Refining a minibinder against a bacterial cupin

The target is a bacterial protein with a cupin domain, a barrel-like fold of beta strands. The binding site is a patch of strands and loops where threonines, aromatic rings and a leucine lie close to a few charged side chains.

Target sequence: MQITRNTLDTVAGPADWFTGTVYVDTIAGPTQVSPVGAAAVHFTPGARTAWHMHPHGQTIWVTEGVGLCQREGGPIEVIRPGDRVFFEPGENHWHGAAPTRLMTHVAIQQADEQGKPVDWGRHVSDDEYAQAPSLEEGGR

Starting binder, 88 residues: GESALELVEQIIEVLKELIEEEDREELRRLMRRLRRLMRRFFREAEELKIKEKFFETLVESAKDSEYYQETFRFMLRFFRRFRRRLRQ

Predicted structure:
Amino acid sequence: MQITRNTLDTVAGPADWFTGTVYVDTIAGPTQVSPVGAAAVHFTPGARTAWHMHPHGQTIWVTEGVGLCQREGGPIEVIRPGDRVFFEPGENHWHGAAPTRLMTHVAIQQADEQGKPVDWGRHVSDDEYAQAPSLEEGGR
Amino acid sequence: GESALELVEQIIEVLKELIEEEDREELRRLMRRLRRLMRRFFREAEELKIKEKFFETLVESAKDSEYYQETFRFMLRFFRRFRRRLRQ
Repeated sequence: MQITRNTLDTVAGPADWFTGTVYVDTIAGPTQVSPVGAAAVHFTPGARTAWHMHPHGQTIWVTEGVGLCQREGGPIEVIRPGDRVFFEPGENHWHGAAPTRLMTHVAIQQADEQGKPVDWGRHVSDDEYAQAPSLEEGGR
Repeated sequence: GESALELVEQIIEVLKELIEEEDREELRRLMRRLRRLMRRFFREAEELKIKEKFFETLVESAKDSEYYQETFRFMLRFFRRFRRRLRQ
């Protein structure tokens, strides 16, 4: 049993993989025996991942704020606290905060046999991001 | 001057005030005080200095937002983490 206390271990998300300001709290790092990685990811308003894919898929669980996600070829979807999204293995996608809201989600993914959990692509442009649906008055 | 622990205590109290405040003029005054306290805090807590921009971005995003309360609640959780560490 190993306890990691809730301390000052959050780290900035690299600019190569994120647009805007993002901070990441590691929950679990993958090992050979337990290849599961997990993190809490904190997005400031307008911040988002680059387009990316996971060899064994990725689950995200929204815990705070209002987020956006999109698979390649699909519409931008709004995601809210309690929502869970599964991105299929090899499915190119992105996720982040809505323009005026922060967002936090847990991300869970399995590393491949070479220890690689993610294939990062290009940044999501402002033009692509602006295609987000309205966060109408009917939302929280 | 004031220690990092004294500054984080003051930041926590201002965040609690910000969460409850509804008057825009008072919110702007409290946000200015929060920014001053944060600059001093991150100066005193040098190993946390790289995180200062994250919180400055959050305060700026809250300035004209109708969702300012969620931002300050989020910030409050982080500054309570900082206080916990400083008390060790």

Nothing here is tested at the bench: the structures and the effects on binding all come from computation.

The binder meets the target mainly through its third helix, its fourth helix and the loop between them. Each design makes one or more swaps in the parent sequence, the best binder so far, and is compared with it. Swap positions always refer to the binder.

We begin in helix 4 with E to D at position 70 and R to F at position 81. E70 lies against target R101 and forms a salt bridge with it, while R81 hydrogen-bonds to target N6 and pairs with target D25. Computed binding goes down. D70 keeps its bridge but loses the close packing, and F81 touches target N6 and T7 with no polar bonds. Either change could be responsible.

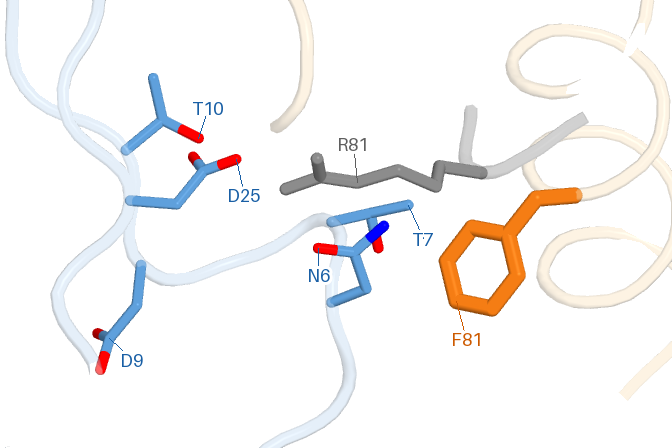
R to F at position 81 near target N6, T7 and D25, with the old side chain gray, the new one orange and target residues blue. Throughout, dashed lines are the polar contacts of just the one model drawn; the text counts only contacts that most of the models share.

The next design swaps F to H at position 82, where the helix 4 phenylalanine rests on target L8. The result is a predicted gain, and this becomes the parent sequence. H82 makes no lasting contact, but the binder repositions: its I50 reaches target V11, and its K51 bonds to target T10 and takes over the D25 salt bridge from R81. Giving up a hydrophobic contact may let helix 3 settle more favorably.

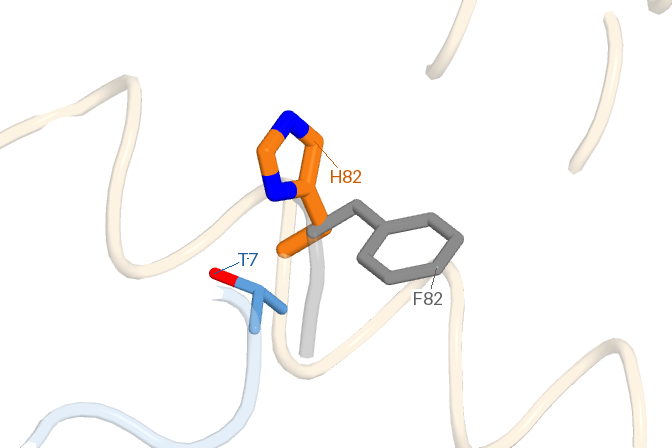
F to H at position 82 near target T7, with the old binder overlaid on the new pose.

Now consider F to I at position 54. This helix 3 ring sits among target T21, Y23, H42, F43 and T44. The swap is predicted to destabilize the complex severely. I54 reaches only Y23, and binder L58 loses target L102. A short, branched side chain probably cannot cover the surface that a flat ring spans.

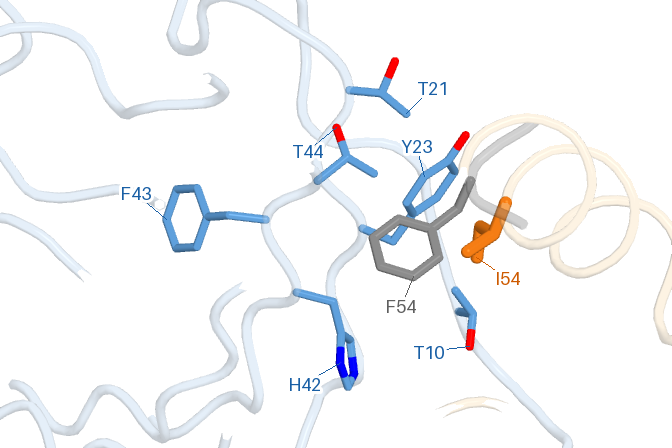
F to I at position 54, with target T21, Y23, H42, F43 and T44.

Another design combines R to P at position 24, I to V at position 50 and K to Q at position 51. R24, in helix 2, is off the interface. In helix 3, I50 covers target T10, V11 and A12, and K51 engages target T10, Y23 and D25. This design is predicted to bind worse. V50 no longer reaches T10, Q51 keeps its packing without the polar bonds, and proline may disturb helix 2, so the cause is unresolved.

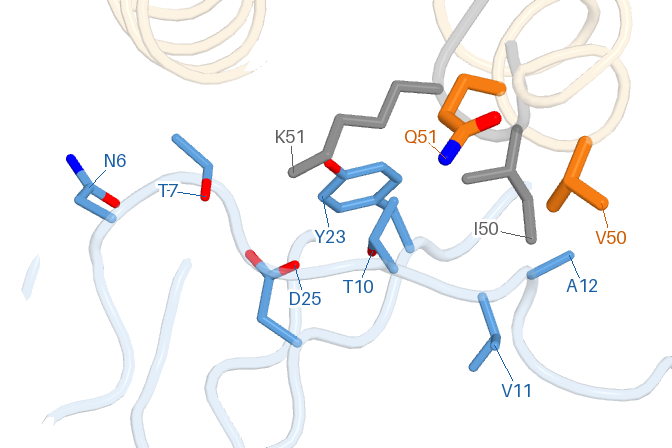
I to V at position 50 and K to Q at position 51, near target T10, V11, A12, Y23 and D25.

Next come S to N at position 65 and F to E at position 78. S65, in the loop, grazes target T100, and F78, in helix 4, leans on target T7. The predicted loss is large, and the binder can no longer be placed reliably. Putting a charge where a hydrophobic ring sat is a plausible cause, though it is not tested alone.

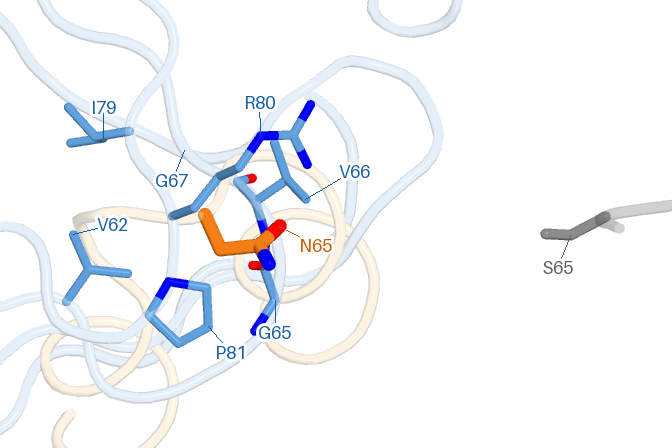
S to N at position 65, with the variant overlaid on the earlier pose and target V62, G65, V66 and R80 drawn.

We then try S to G at position 61 and R to H at position 85. S61, in helix 3, touches target P45, and R85, in helix 4, hydrogen-bonds to target T7. The pair is predicted to be damaging. Glycine gives up P45 and may loosen the helix, while H85 lies against target R5 without the old hydrogen bond.

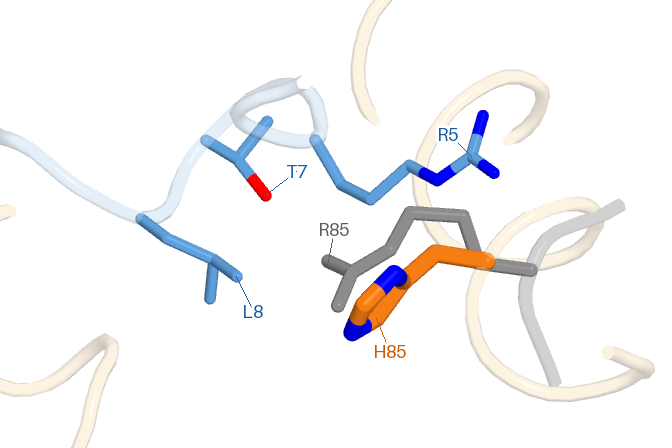
R to H at position 85, near target R5, T7 and L8.

The following design carries L to R at position 27, K to Q at position 51 and K to E at position 63. L27, in helix 2, and K63, in the loop, are off the interface, whereas K51 contacts target T10, Y23 and D25. Computed binding goes up, and all three swaps enter the parent sequence. Q51 loses the D25 bridge but keeps Y23 and the hydrogen bond to T10. Binder I50 gains target Y23, F54 gains target V22, and E70 bonds to the backbone of target L102. Since Q51 also appeared in a losing design, the credit belongs to the combination.

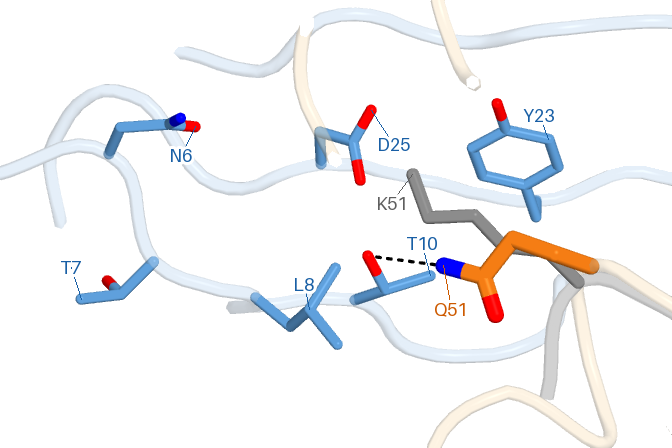
K to Q at position 51, near target T10, Y23 and D25.

Now take T to V at position 57 with S to N at position 65. T57, in helix 3, rests against target T44, and S65 skims target T100. Together they are predicted to stabilize the complex, and both are carried forward. V57 touches target T21 as well as T44, plausibly because a methyl in place of a hydroxyl suits those threonines' own methyl groups. N65 hydrogen-bonds to the T100 backbone. Its success here points to E78 as the likelier problem in their earlier pairing.

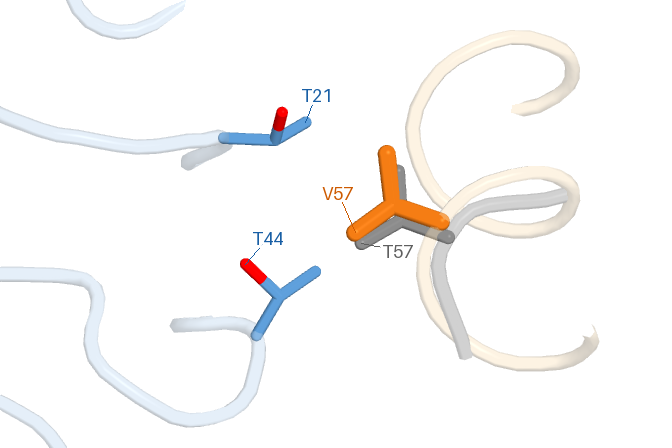
T to V at position 57, beside target T21 and T44.

Staying in helix 3, we swap I to F at position 50 and Q to L at position 51. I50 covers target T10, V11, A12 and Y23, and Q51 touches Y23 and bonds to T10. This design is predicted to bind much worse, with no dependable placement on the target. The ring may fit poorly, and leucine cannot supply the hydrogen bond.

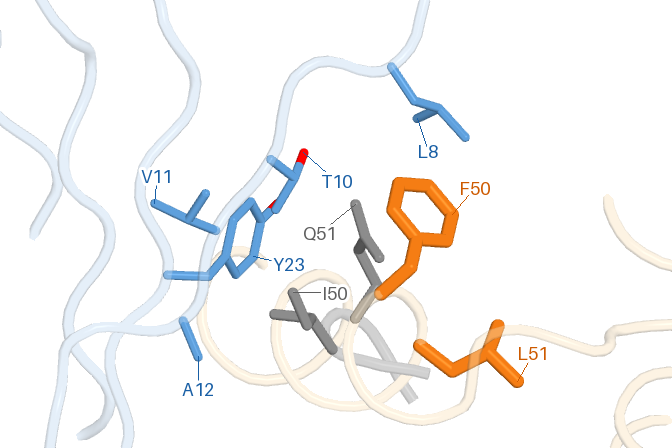
I to F at position 50 and Q to L at position 51, overlaid on the earlier pose near target T10, V11, A12 and Y23.

The next pair is K to N at position 53 and F to W at position 54. K53, in helix 3, brushes target T21, while F54 spans target T21 to Y23 and H42 to T44. Computed binding falls sharply. N53 remains peripheral, and W54 keeps the old contacts and even bonds to the H42 backbone. However, binder F74 loses target Y23 and L102, suggesting that the larger ring crowds its neighbor.

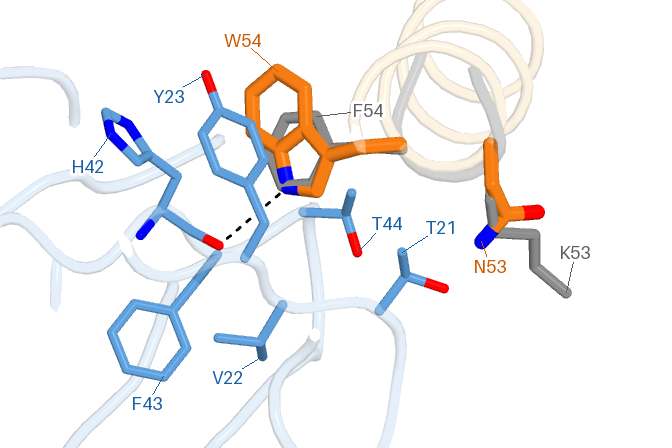
K to N at position 53 and F to W at position 54, with target T21, V22, Y23, H42, F43 and T44.

Another design brings I to P at position 50, Q to L at position 51 and K to E at position 53. The old residues contact target T10 to A12 and Y23, with K53 just reaching target T21. The combination is predicted to be highly damaging. E53 moves against T21, but P50 only grazes A12 and L51 lacks the T10 hydrogen bond. The start of helix 3 probably loses much of its grip.

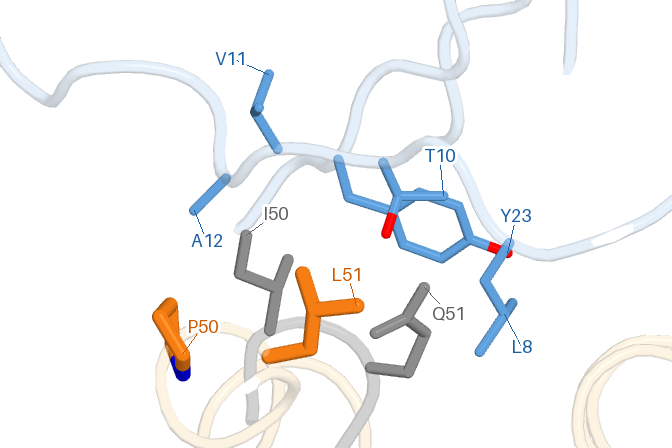
I to P at position 50 and Q to L at position 51, near target T10, V11, A12 and Y23.

We turn to L to W at position 58, where the helix 3 leucine lies between target T44 and L102. A large predicted loss follows. W58 touches the same residues, yet binder I50, F54 and F74 lose target Y23, F43 and L102, respectively. The extra bulk likely props the interface open.

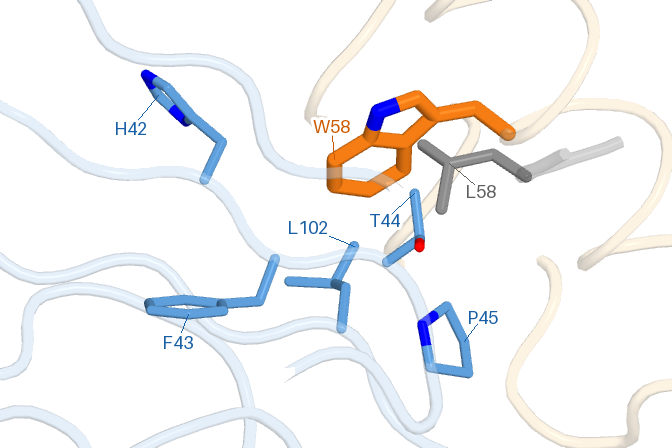
L to W at position 58, near target H42, T44, P45 and L102.

Next are I to M at position 50 and R to H at position 85. I50 covers target T10 to A12 and Y23, and R85 now touches target L8 and bonds to both the side chain and backbone of target N6. Computed binding drops steeply. The binder moves, and neither new residue holds on to the target. Flexible methionine and shorter histidine may each release an anchor.

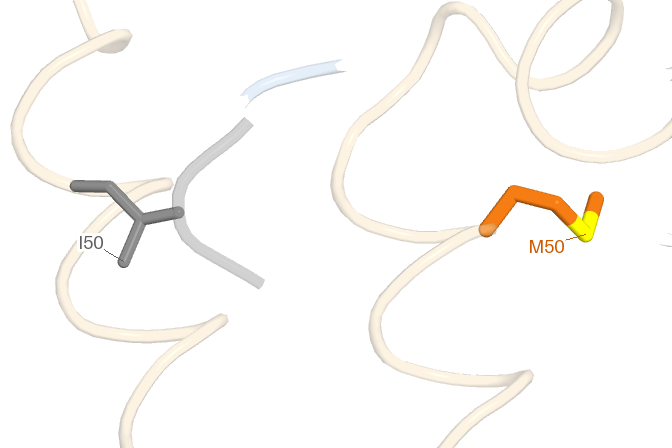
I to M at position 50, with the old binder overlaid on the new pose and no target residue near enough to draw.

The swap T to D at position 71 changes a helix 4 residue that lightly touches target L102. It is predicted to destabilize the complex. D71 remains a marginal contact, while binder S61 loses target P45 and E70 no longer lies against target R101. A carboxylate beside a leucine, and next to the already negative E70, is probably a poor match.

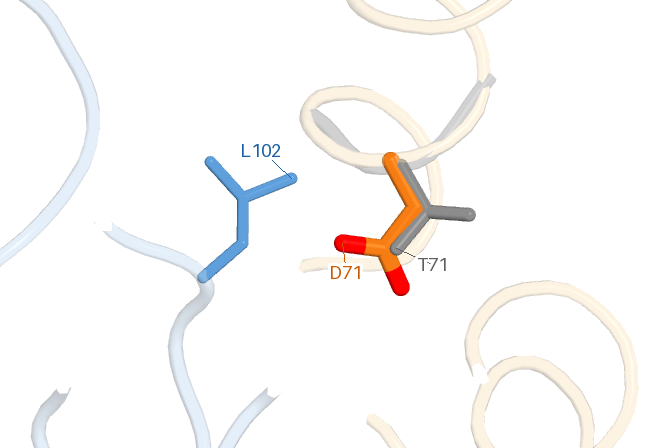
T to D at position 71, beside target L102.

Now consider Y to F at position 67, R to L at position 81 and R to M at position 85. Y67, in the loop, rests on target R101, and both arginines hydrogen-bond to target N6. The predicted loss is severe, and no trustworthy binding arrangement emerges. Every swap removes a polar group, and losing the arginine side chains near N6 is a reasonable suspect.

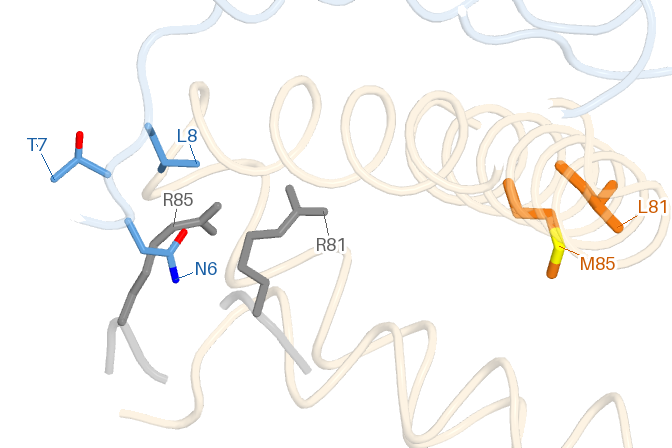
R to L at position 81 and R to M at position 85, overlaid on the earlier pose near target N6, T7 and L8.

We next combine I to F at position 50, V to T at position 57 and N to S at position 65. I50 covers target T10 to A12 and Y23, V57 touches target T21 and T44, and N65 bonds to target T100. This design is predicted to bind far worse. The two reversions give up the T21 and T100 contacts. F50 keeps isoleucine's partners, but binder Q51 loses its T10 bond and F54 loses target F43, so the ring may also unseat the helix.

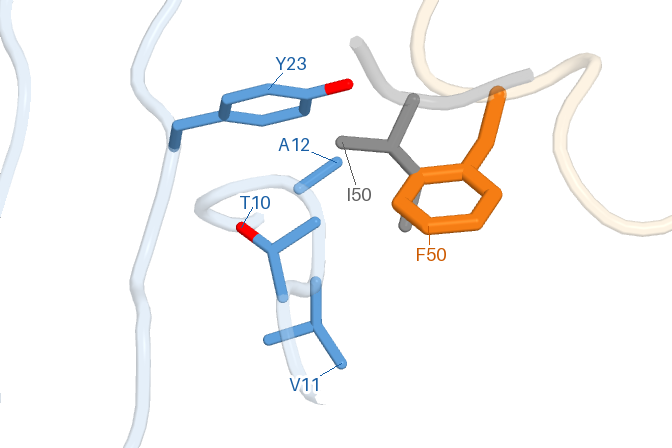
I to F at position 50, with target T10, V11, A12 and Y23.

Another design pairs F to L at position 54 with F to R at position 74. Both rings touch target Y23 and H42, and F74, from helix 4, also reaches target L102. The swaps are predicted to destabilize the complex greatly, leaving its geometry uncertain. Removing both rings and adding a charge probably dismantles the hydrophobic center of the interface.

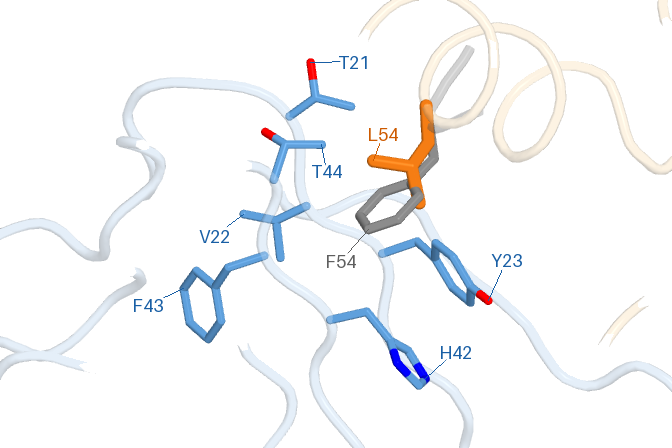
F to L at position 54, overlaid on the earlier pose with target T21, Y23, H42 and T44.

We then swap F to Y at position 54, Y to G at position 67 and R to E at position 81. F54 spans target T21 to Y23 and H42 to T44, Y67 lies on target R101, and R81 bonds to target N6. Computed binding goes down markedly. Y54 bonds to the backbone of target F43 but loses T21 and V22, while G67 and E81 make only glancing contacts. The new bond apparently cannot repay these losses.

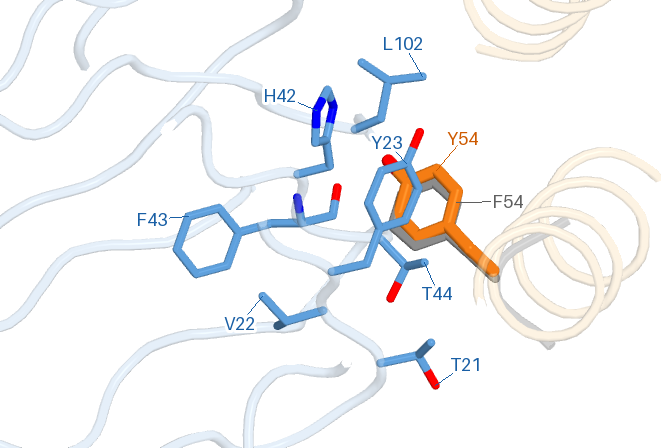
F to Y at position 54, with target T21, V22, Y23, H42, F43 and T44.

Now take I to A at position 50 and F to S at position 54, the helix 3 residues that cover target T10 to A12, T21 to Y23 and H42 to T44. This is predicted to be very damaging. The binder slides, A50 loses contact, and S54 manages only a touch on T21 and a hydrogen bond to Y23. Such small side chains likely bury too little surface.

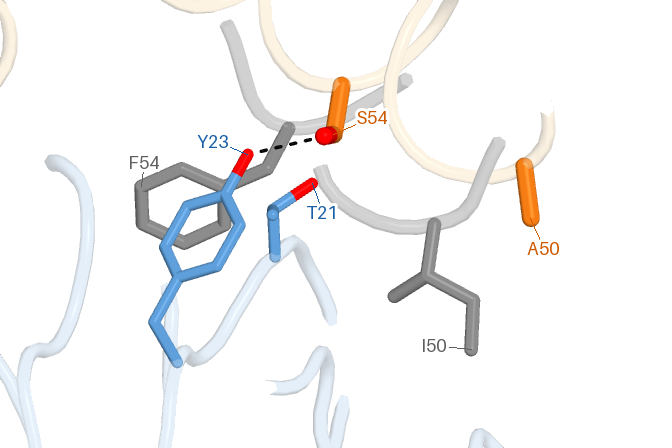
I to A at position 50 and F to S at position 54, near target T21 and Y23, with the old binder overlaid on the new pose.

The best design is the parent sequence carrying R27, Q51, V57, E63, N65 and H82. It is predicted to bind far better than the starting binder, with a confidently modelled interface.

Final binder: GESALELVEQIIEVLKELIEEEDREERRRLMRRLRRLMRRFFREAEELKIQEKFFEVLVESAEDNEYYQETFRFMLRFFRRHRRRLRQ

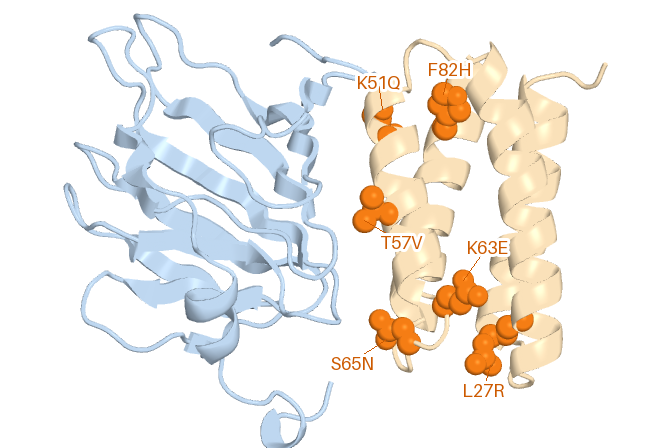
The final complex, with the target pale blue, the binder pale orange and the side chains that differ from the start as orange spheres.

For this target, the predictions favor a closely fitted hydrophobic center. Keep binder F54 across target T21 to Y23 and H42 to T44, with F74 beside it on target Y23, H42 and L102. Medium aliphatic residues complete the fit: I50 over target T10 to A12, V57 on target T21 and T44, and L58 between target T44 and L102.

At the rim, they favor polar side chains with specific partners: binder Q51 for target T10, N65 for the backbone of target T100, E70 and Y67 for target R101, and R81 and R85 for target N6. Binder R77 pairs with target E64, though it is never varied. At position 82, histidine is preferred to phenylalanine.

The predictions argue against shrinking position 54, enlarging position 58 or adding an acid at position 71. On the weaker evidence of combined swaps, also avoid larger rings at position 54, replacements for I50, charges at positions 74 and 78, and hydrophobic residues in place of the rim's hydrogen bonders. An added hydrogen bond does not ensure a predicted gain when nearby packing is lost.